Q: This alkylhydroperoxidase from Pseudonocardiaceae mixes greasy side chains with charged ones at its surface. How can a 66-residue minibinder cover the former while accommodating the latter?

The target: MLDPGKGAAFTALGELAKAAEENSSLSSGLRELIKLRCSQLNGCEYCVRLHSAHREEAPELFDNLPEWRTHPAFTGRERAALALAEAVTLVHAGQVSRPLLEAAMREFGEAGTRELLWIAIVINSYNRLAISTRFA

The starting binder: GSYFNFLFFEQYPFFRYSPRVTPAMVRVFEKEFVRRAERLGASPRERRKALREFRRLVREIERARQ

This is the structural model for those sequences.
């Protein structure tokens, strides 16, 4: 079984993950919701299990995350972040539209939107490693 | 040990940058760590060693938060 956690590239990914969240203006709950949603979309069962463990950050949001578009517990700010994260994750099926990016910038500013993009990119990288190596 | 590299480094930002990490959260990740070791065929002795390594790294992260 190939171990995805070995080698210099994996170490560098860890440093990128650290940088993506260092001094973050986003709540830890929102950051974990983004990671969980991307993991759900990618079907990374291992990553879903791990990030679901953060449920105590926001139980109602975690429990209803697949329905974030319509569930009343999610604020407009949270919906903008999740919409951006989904678009990044599904970039092969569509594009990150300009209106979507602009909506995120209205809620989070330029720096916060950049942070959202990097968090989504980093978790997608971990998802791809786990899926590709059949990491369970 | 290699049993926990992926889990630990992937979860590092939460343990390092979350304002609130509870013992209950840590216990959930301890369970996932042990489950991973078991799936890789670790003996009871190897699982205990792996758990000690995980706990040591969590303490290092906690010290870094200060």
């Amino acid at each position: 079984m190939l171990d995805p956690g070995k080698g210099a590239a994996f170490t560098a990914l860890g440093e990128l993950a650290k940088a993506a969240e260092e001094n973050s203006s986003l709540s830890s709950g929102l950051r974990e919701l983004i990671k969980l949603r991307c993991s759900q979309l990618n079907g990374c069962e291992y990553c879903v299990r791990l990030h679901s463990a953060h449920r105590e950050e926001a139980p109602e949001l975690f429990d209803n995350l697949p329905e974030w578009r319509t569930h009343p517990a999610f604020t407009g700010r949270e919906r903008a972040a999740l919409a951006l994260a989904e678009a990044v994750t599904l970039v092969h099926a569509g594009q990150v539209s300009r209106p979507l990016l602009e909506a995120a910038m209205r809620e989070f500013g330029e720096a916060g939107t950049r942070e959202l993009l990097w968090i989504a990119i980093v978790i997608n990288s971990y998802n791809r490693l786990a899926i590709s190596t059949r990491f369970a | 040990g290699s049993y926990f590299n992926f889990l630990f480094f992937e979860q590092y930002p939460f343990f390092r940058y979350s304002p609130r990490v509870t013992p209950a959260m840590v216990r959930v990740f301890e369970k996932e760590f042990v489950r991973r070791a078991e799936r890789l065929g670790a003996s009871p002795r190897e699982r205990r060693k792996a758990l000690r390594e995980f706990r040591r790294l969590v303490r290092e992260i906690e010290r870094a938060r200060q």

A: Replacements probe that balance, each variant facing the incumbent, the best design so far. Every structure and binding verdict here is computed rather than measured.

Q: Take asparagine in place of the binder's Pro13, which rests on target Ala17 and Glu21 from helix 1. This would impair recognition: true?

A: True, as predicted. No reliable pose emerges to explain why, and proline stays.

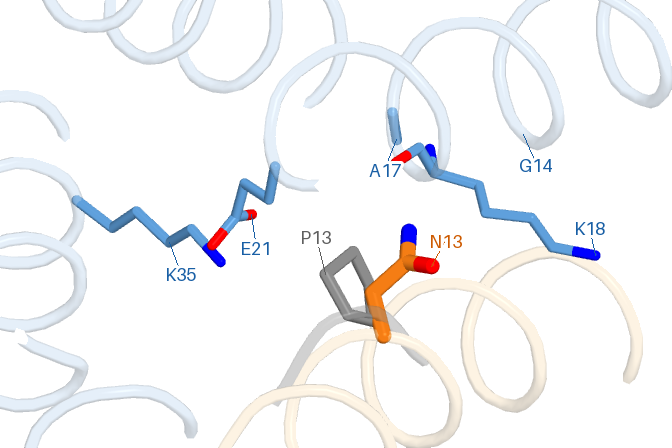
Asparagine (orange) in place of Pro13 (gray), near target Ala17 and Glu21 (blue). These views use one predicted model apiece and draw its polar contacts as dashes; the text counts only contacts that most of the models share.

Q: In helix 1, Asn5 meets target Gly5; Phe14 meets Glu32, His54 and Glu57; Tyr17 meets Lys18, Glu21 and Glu22. Would I regret ordering aspartate, asparagine and lysine in their respective places?

A: Probably; predicted binding worsens, with no settled pose. Losing two aromatic surfaces may contribute.

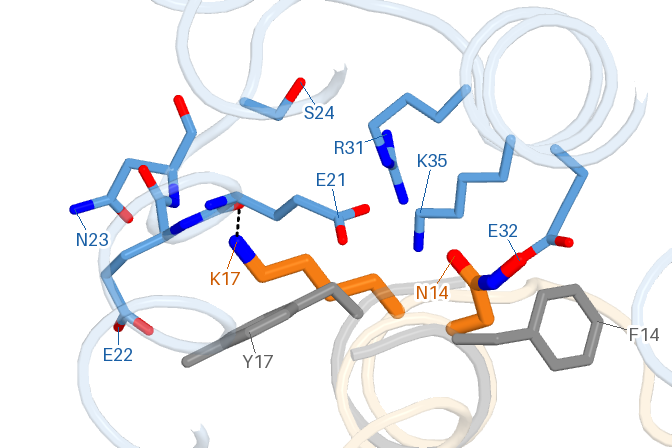
Lysine in place of Tyr17 and asparagine in place of Phe14, near target Glu21 and Glu32.

Q: With isoleucine in place of that Phe14, and glutamine in place of helix 3's Arg48, which lacks steady contact, how would the binder fare?

A: Likely worse than the incumbent. Its placement is uncertain, and neither replacement can be blamed alone.

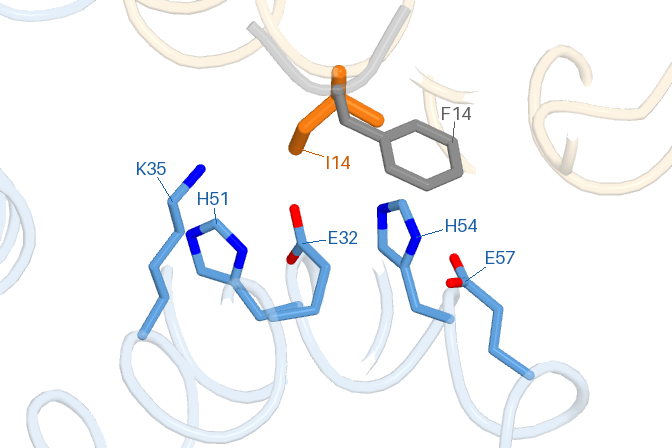
Isoleucine in place of Phe14, near target Glu32 and His54.

Q: Would glutamate in place of Pro19, a loop residue grazing target Ser28, bind weaker or stronger?

A: Stronger, the prediction says, so it is kept. Glutamate hydrogen-bonds to Ser28's side chain and backbone, and binder Tyr17's backbone bonds to target Arg31. These bonds plausibly outweigh repulsion from target Glu57.

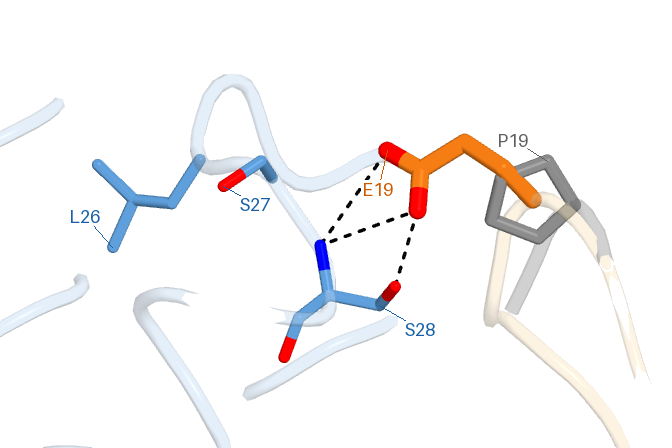
Glutamate in place of Pro19, near target Ser27 and Ser28.

Q: Helix 1's Glu10 hydrogen-bonds to target His51 and leans on Tyr126. Is binding diminished with glutamine in its place?

A: No, modelled binding is enhanced, and glutamine stays. It bonds to both Tyr46 and His51 of the target. A neutral amide can donate as well as accept, and probably costs less to bury.

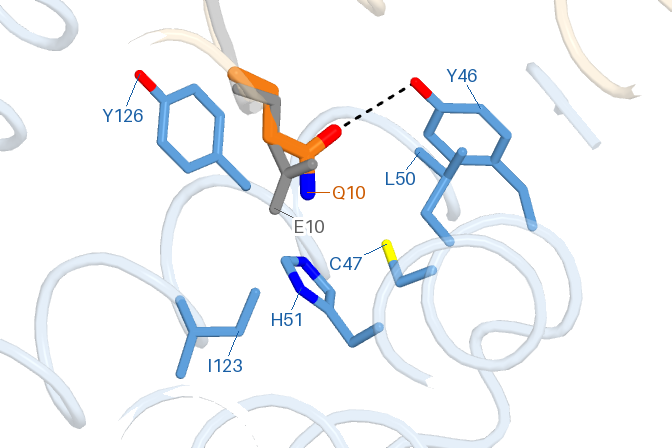
Glutamine in place of Glu10, near target Tyr46, His51 and Tyr126.

Q: In helix 1, Asn5 skims target Gly5 and Phe10; Phe6 nestles among residues including Phe10, Tyr46, Leu129 and Phe135; Leu7 touches Tyr46 and Leu50. Do tryptophan, tyrosine and isoleucine in their respective places make a gain-of-binding variant?

A: No, a large loss is predicted, without a dependable pose. Tyrosine's hydroxyl may suit that greasy pocket poorly, though its effect isn't isolated.

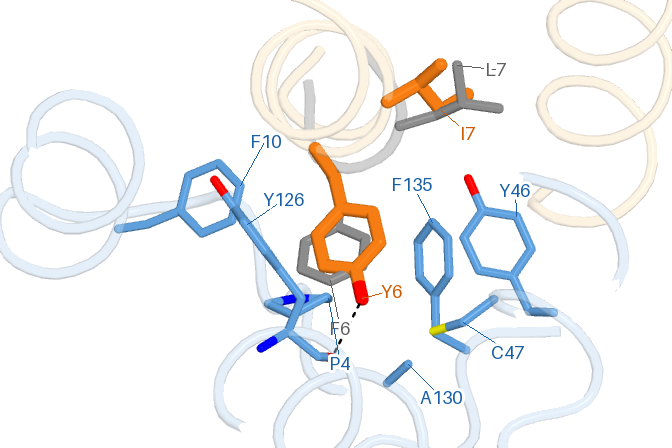
Tyrosine in place of Phe6 and isoleucine in place of Leu7, near target Phe10 and Tyr46.

Q: Histidine in place of Val28, which touches target Ala53 from helix 2, would impair recognition. True?

A: Not true; predicted recognition stays about steady. Histidine reaches target Ser52 and hydrogen-bonds to Arg49's backbone, perhaps only repaying the cost of shedding water. The incumbent keeps valine.

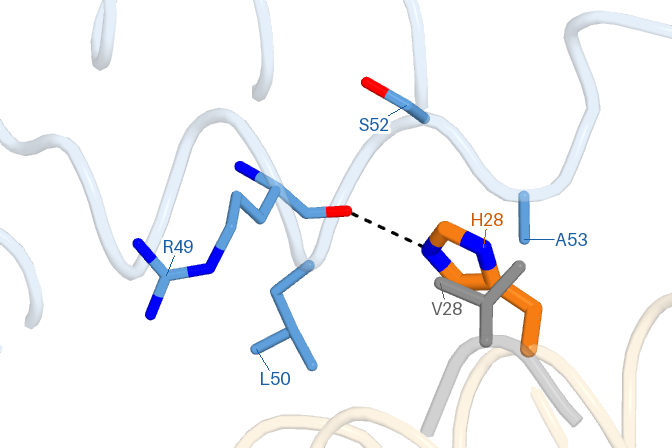
Histidine in place of Val28, near target Arg49, Ser52 and Ala53.

Q: Consider isoleucine in place of loop Ser2, which grazes target Asp3; leucine in place of pocket-filling Phe6; and arginine in place of helix 2's Glu32, which salt-bridges target Arg49. Would I regret that order?

A: Probably; computed binding gets far worse, with no trustworthy pose. Leucine might underfill the pocket, and arginine might repel Arg49.

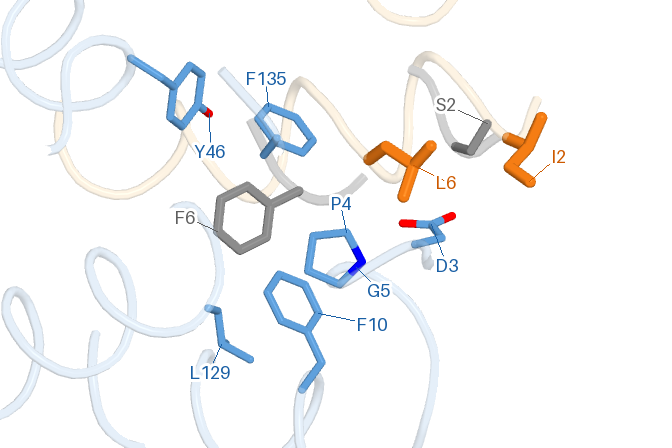
Leucine in place of Phe6 and isoleucine in place of Ser2, overlaid on the earlier pose near target Asp3 and Phe10.

Q: Suppose glutamine in place of lightly engaged Asn5, glutamate in place of helix 1's Phe9, against target Phe10, and alanine in place of helix 2's Arg35, near target Arg49 and bonded to Ala136's backbone. How would that fare?

A: Far worse than the incumbent, by prediction. No convincing pose results, but putting charge against an aromatic ring is one plausible cause.

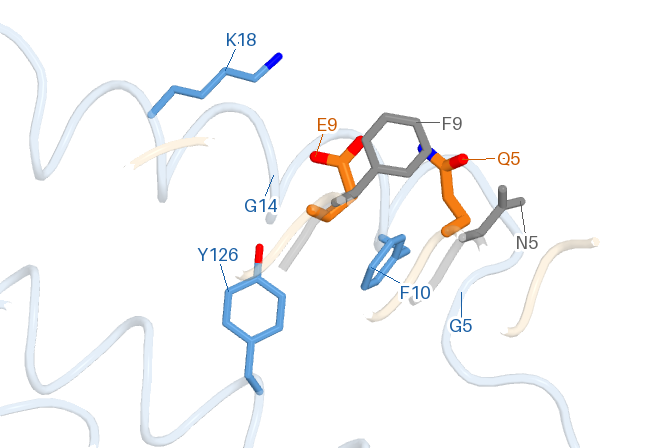
Glutamate in place of Phe9 and glutamine in place of Asn5, near target Gly5 and Phe10.

Q: Helix 1's Gln11 touches target Leu50 and bonds to His51; helix 2's Arg36 lies against target Phe135 and bonds to its backbone. Weaker or stronger with isoleucine and glutamine in their respective places?

A: Stronger is expected, and both carry forward. They retain the packing but lose those hydrogen bonds, while binder Gln10 trades its His51 bond for packing against target Tyr46 and Leu50. Snugger packing may compensate.

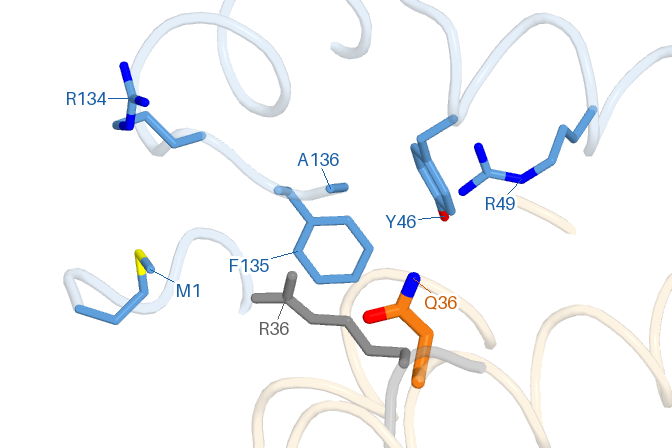
Glutamine in place of Arg36, near target Phe135 and Ala136.

Q: Now combine asparagine in place of Pro13, against target Ala17 and Glu21; histidine in place of Val28, against Ala53; and arginine in place of helix 2's Glu38, without steady contact. Is binding diminished?

A: No, it is predicted to be enhanced, and all three stay. Asn13 hydrogen-bonds to target Glu21, and His28 to Arg49's backbone. Singly, these looked harmful and neutral respectively, so Arg38, the combination or the changed background may matter.

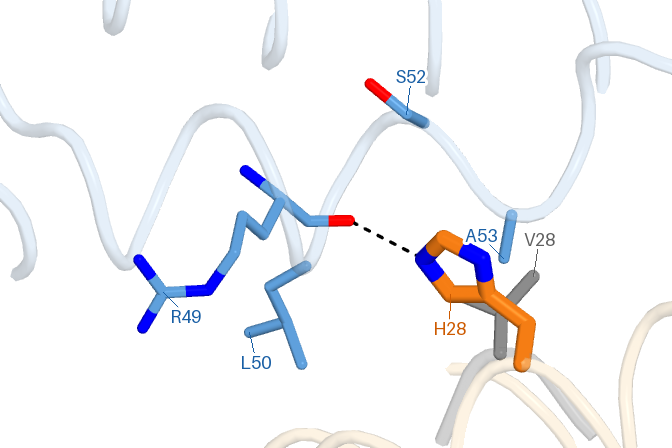
Histidine in place of Val28, beside target Arg49 and Ala53.

Q: Loop Tyr3 touches target Met1 and Asp3; Phe14 touches target Glu32, Ala53 and His54. Do phenylalanine and lysine in their respective places count as a gain?

A: No, modelled binding falls sharply. Lys14 salt-bridges target Glu32 but approaches Lys35, and Phe3 loses tyrosine's contacts. Either those losses or a partly buried charge could be responsible.

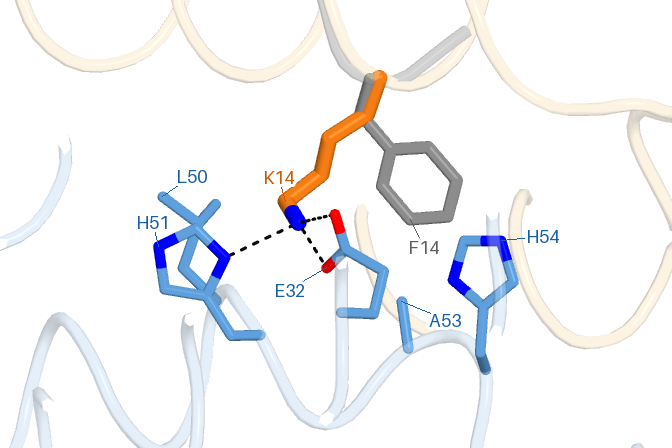
Lysine in place of Phe14, near target Glu32 and His51.

Q: Take proline in place of that Tyr3, serine in place of Tyr17, which spans target Lys18, Glu21 and Glu22, and valine in place of helix 2's Phe33, without steady contact. Recognition would suffer: true?

A: Not true; predicted recognition improves, making this the incumbent. Ser17 retains contact with target Glu21 and the backbone bond to Arg31, while binder Arg39 reaches Phe135. The contacts don't clearly explain the gain.

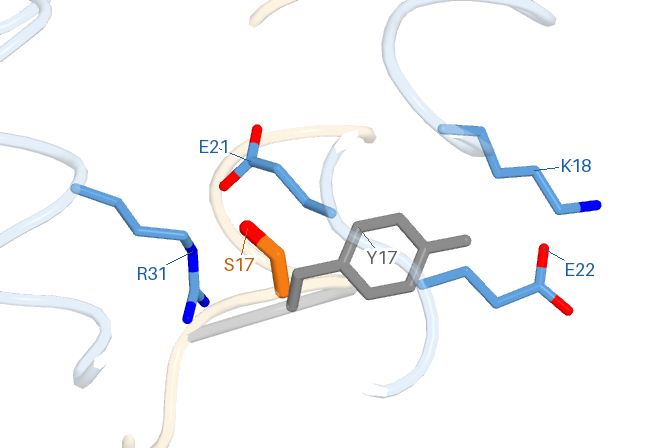
Serine in place of Tyr17, near target Glu21 and Arg31.

Q: Would I regret isoleucine in place of Phe14, now against target Glu32 and Ala53; aspartate in place of Glu19, at target Ser27 and Ser28; and methionine in place of helix 3's Leu57, without steady contact?

A: No, computed binding improves, and all are kept. Ile14 settles against target Leu50 and His51, and Asp19 makes several hydrogen bonds with Ser28. Ile14 appeared in an earlier losing variant, so any benefit may depend on context.

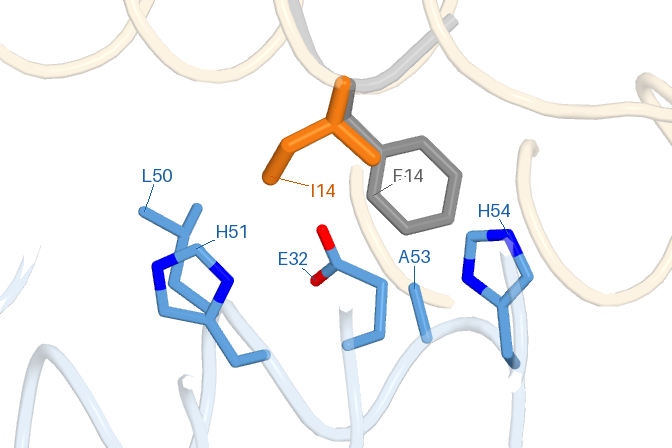
Isoleucine in place of Phe14, near target Leu50 and His51.

Q: How would the binder fare with isoleucine in place of Leu7, against target Tyr46, and aspartate in place of helix 2's Ala24, against target Glu56?

A: Likely on par, so the incumbent stands. Ile7 adds contact with target Phe135, possibly offset by repulsion between Asp24 and Glu56.

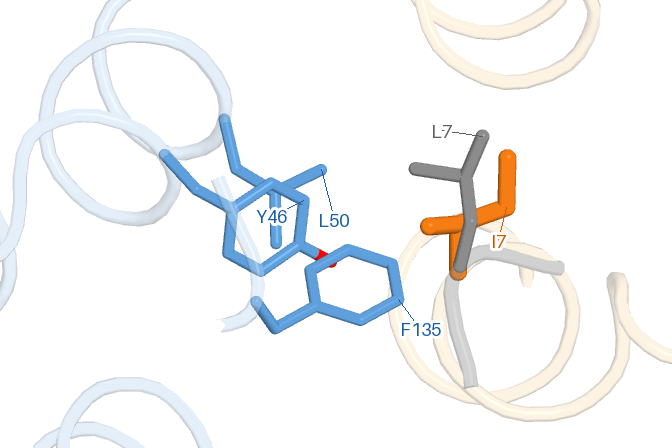
Isoleucine in place of Leu7, near target Tyr46 and Phe135.

Q: Asn13 now only brushes target Gly14, Ala17, Lys18 and Tyr126, and helix 2's Arg27 brushes Glu56. Weaker or stronger with histidine and lysine in their respective places?

A: Probably neither; the predictions are roughly equal, and neither is adopted. His13 touches target Ala17 and bonds to Glu21, apparently for little net benefit, while Lys27 finds no steady partner.

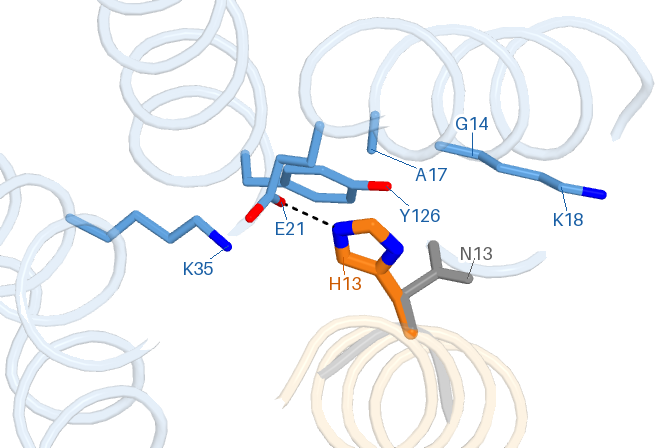
Histidine in place of Asn13, near target Ala17 and Glu21.

Q: Which design comes out best?

A: The incumbent, with a confidently modelled interface and far better predicted binding than the start: GSPFNFLFFQIYNIFRSSDRVTPAMVRHFEKEVVRQARRLGASPRERRKALREFRRMVREIERARQ

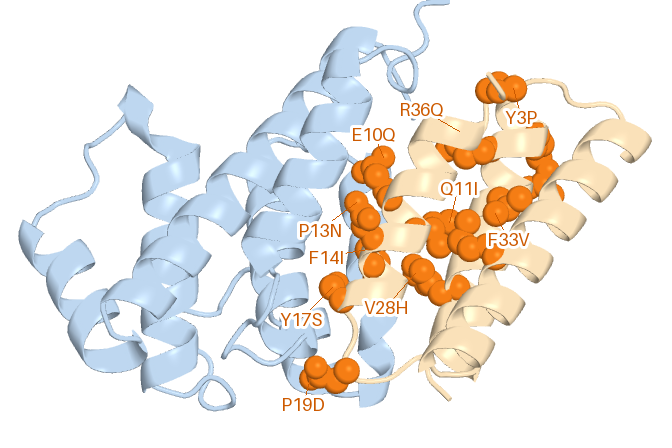
The final complex, with the target pale blue, the binder pale orange and changed side chains as orange spheres.

Q: What does this target want from a binder?

A: The predictions favor phenylalanines at binder positions 6 and 9 around target Phe10, with hydrophobic Ile14 and Phe29 against target Leu50. Single replacements support a neutral amide at position 10, bonding to target Tyr46, and an acidic hydrogen-bond acceptor at 19, facing target Ser28. In helix 2, His28 and Glu32 hold target Arg49, while Gln36 and Arg39 cover Phe135.

They disfavor variants that alter Phe6, put charge at 9 or 14, or reverse the charge at binder position 32, though each of these warnings comes from combined replacements.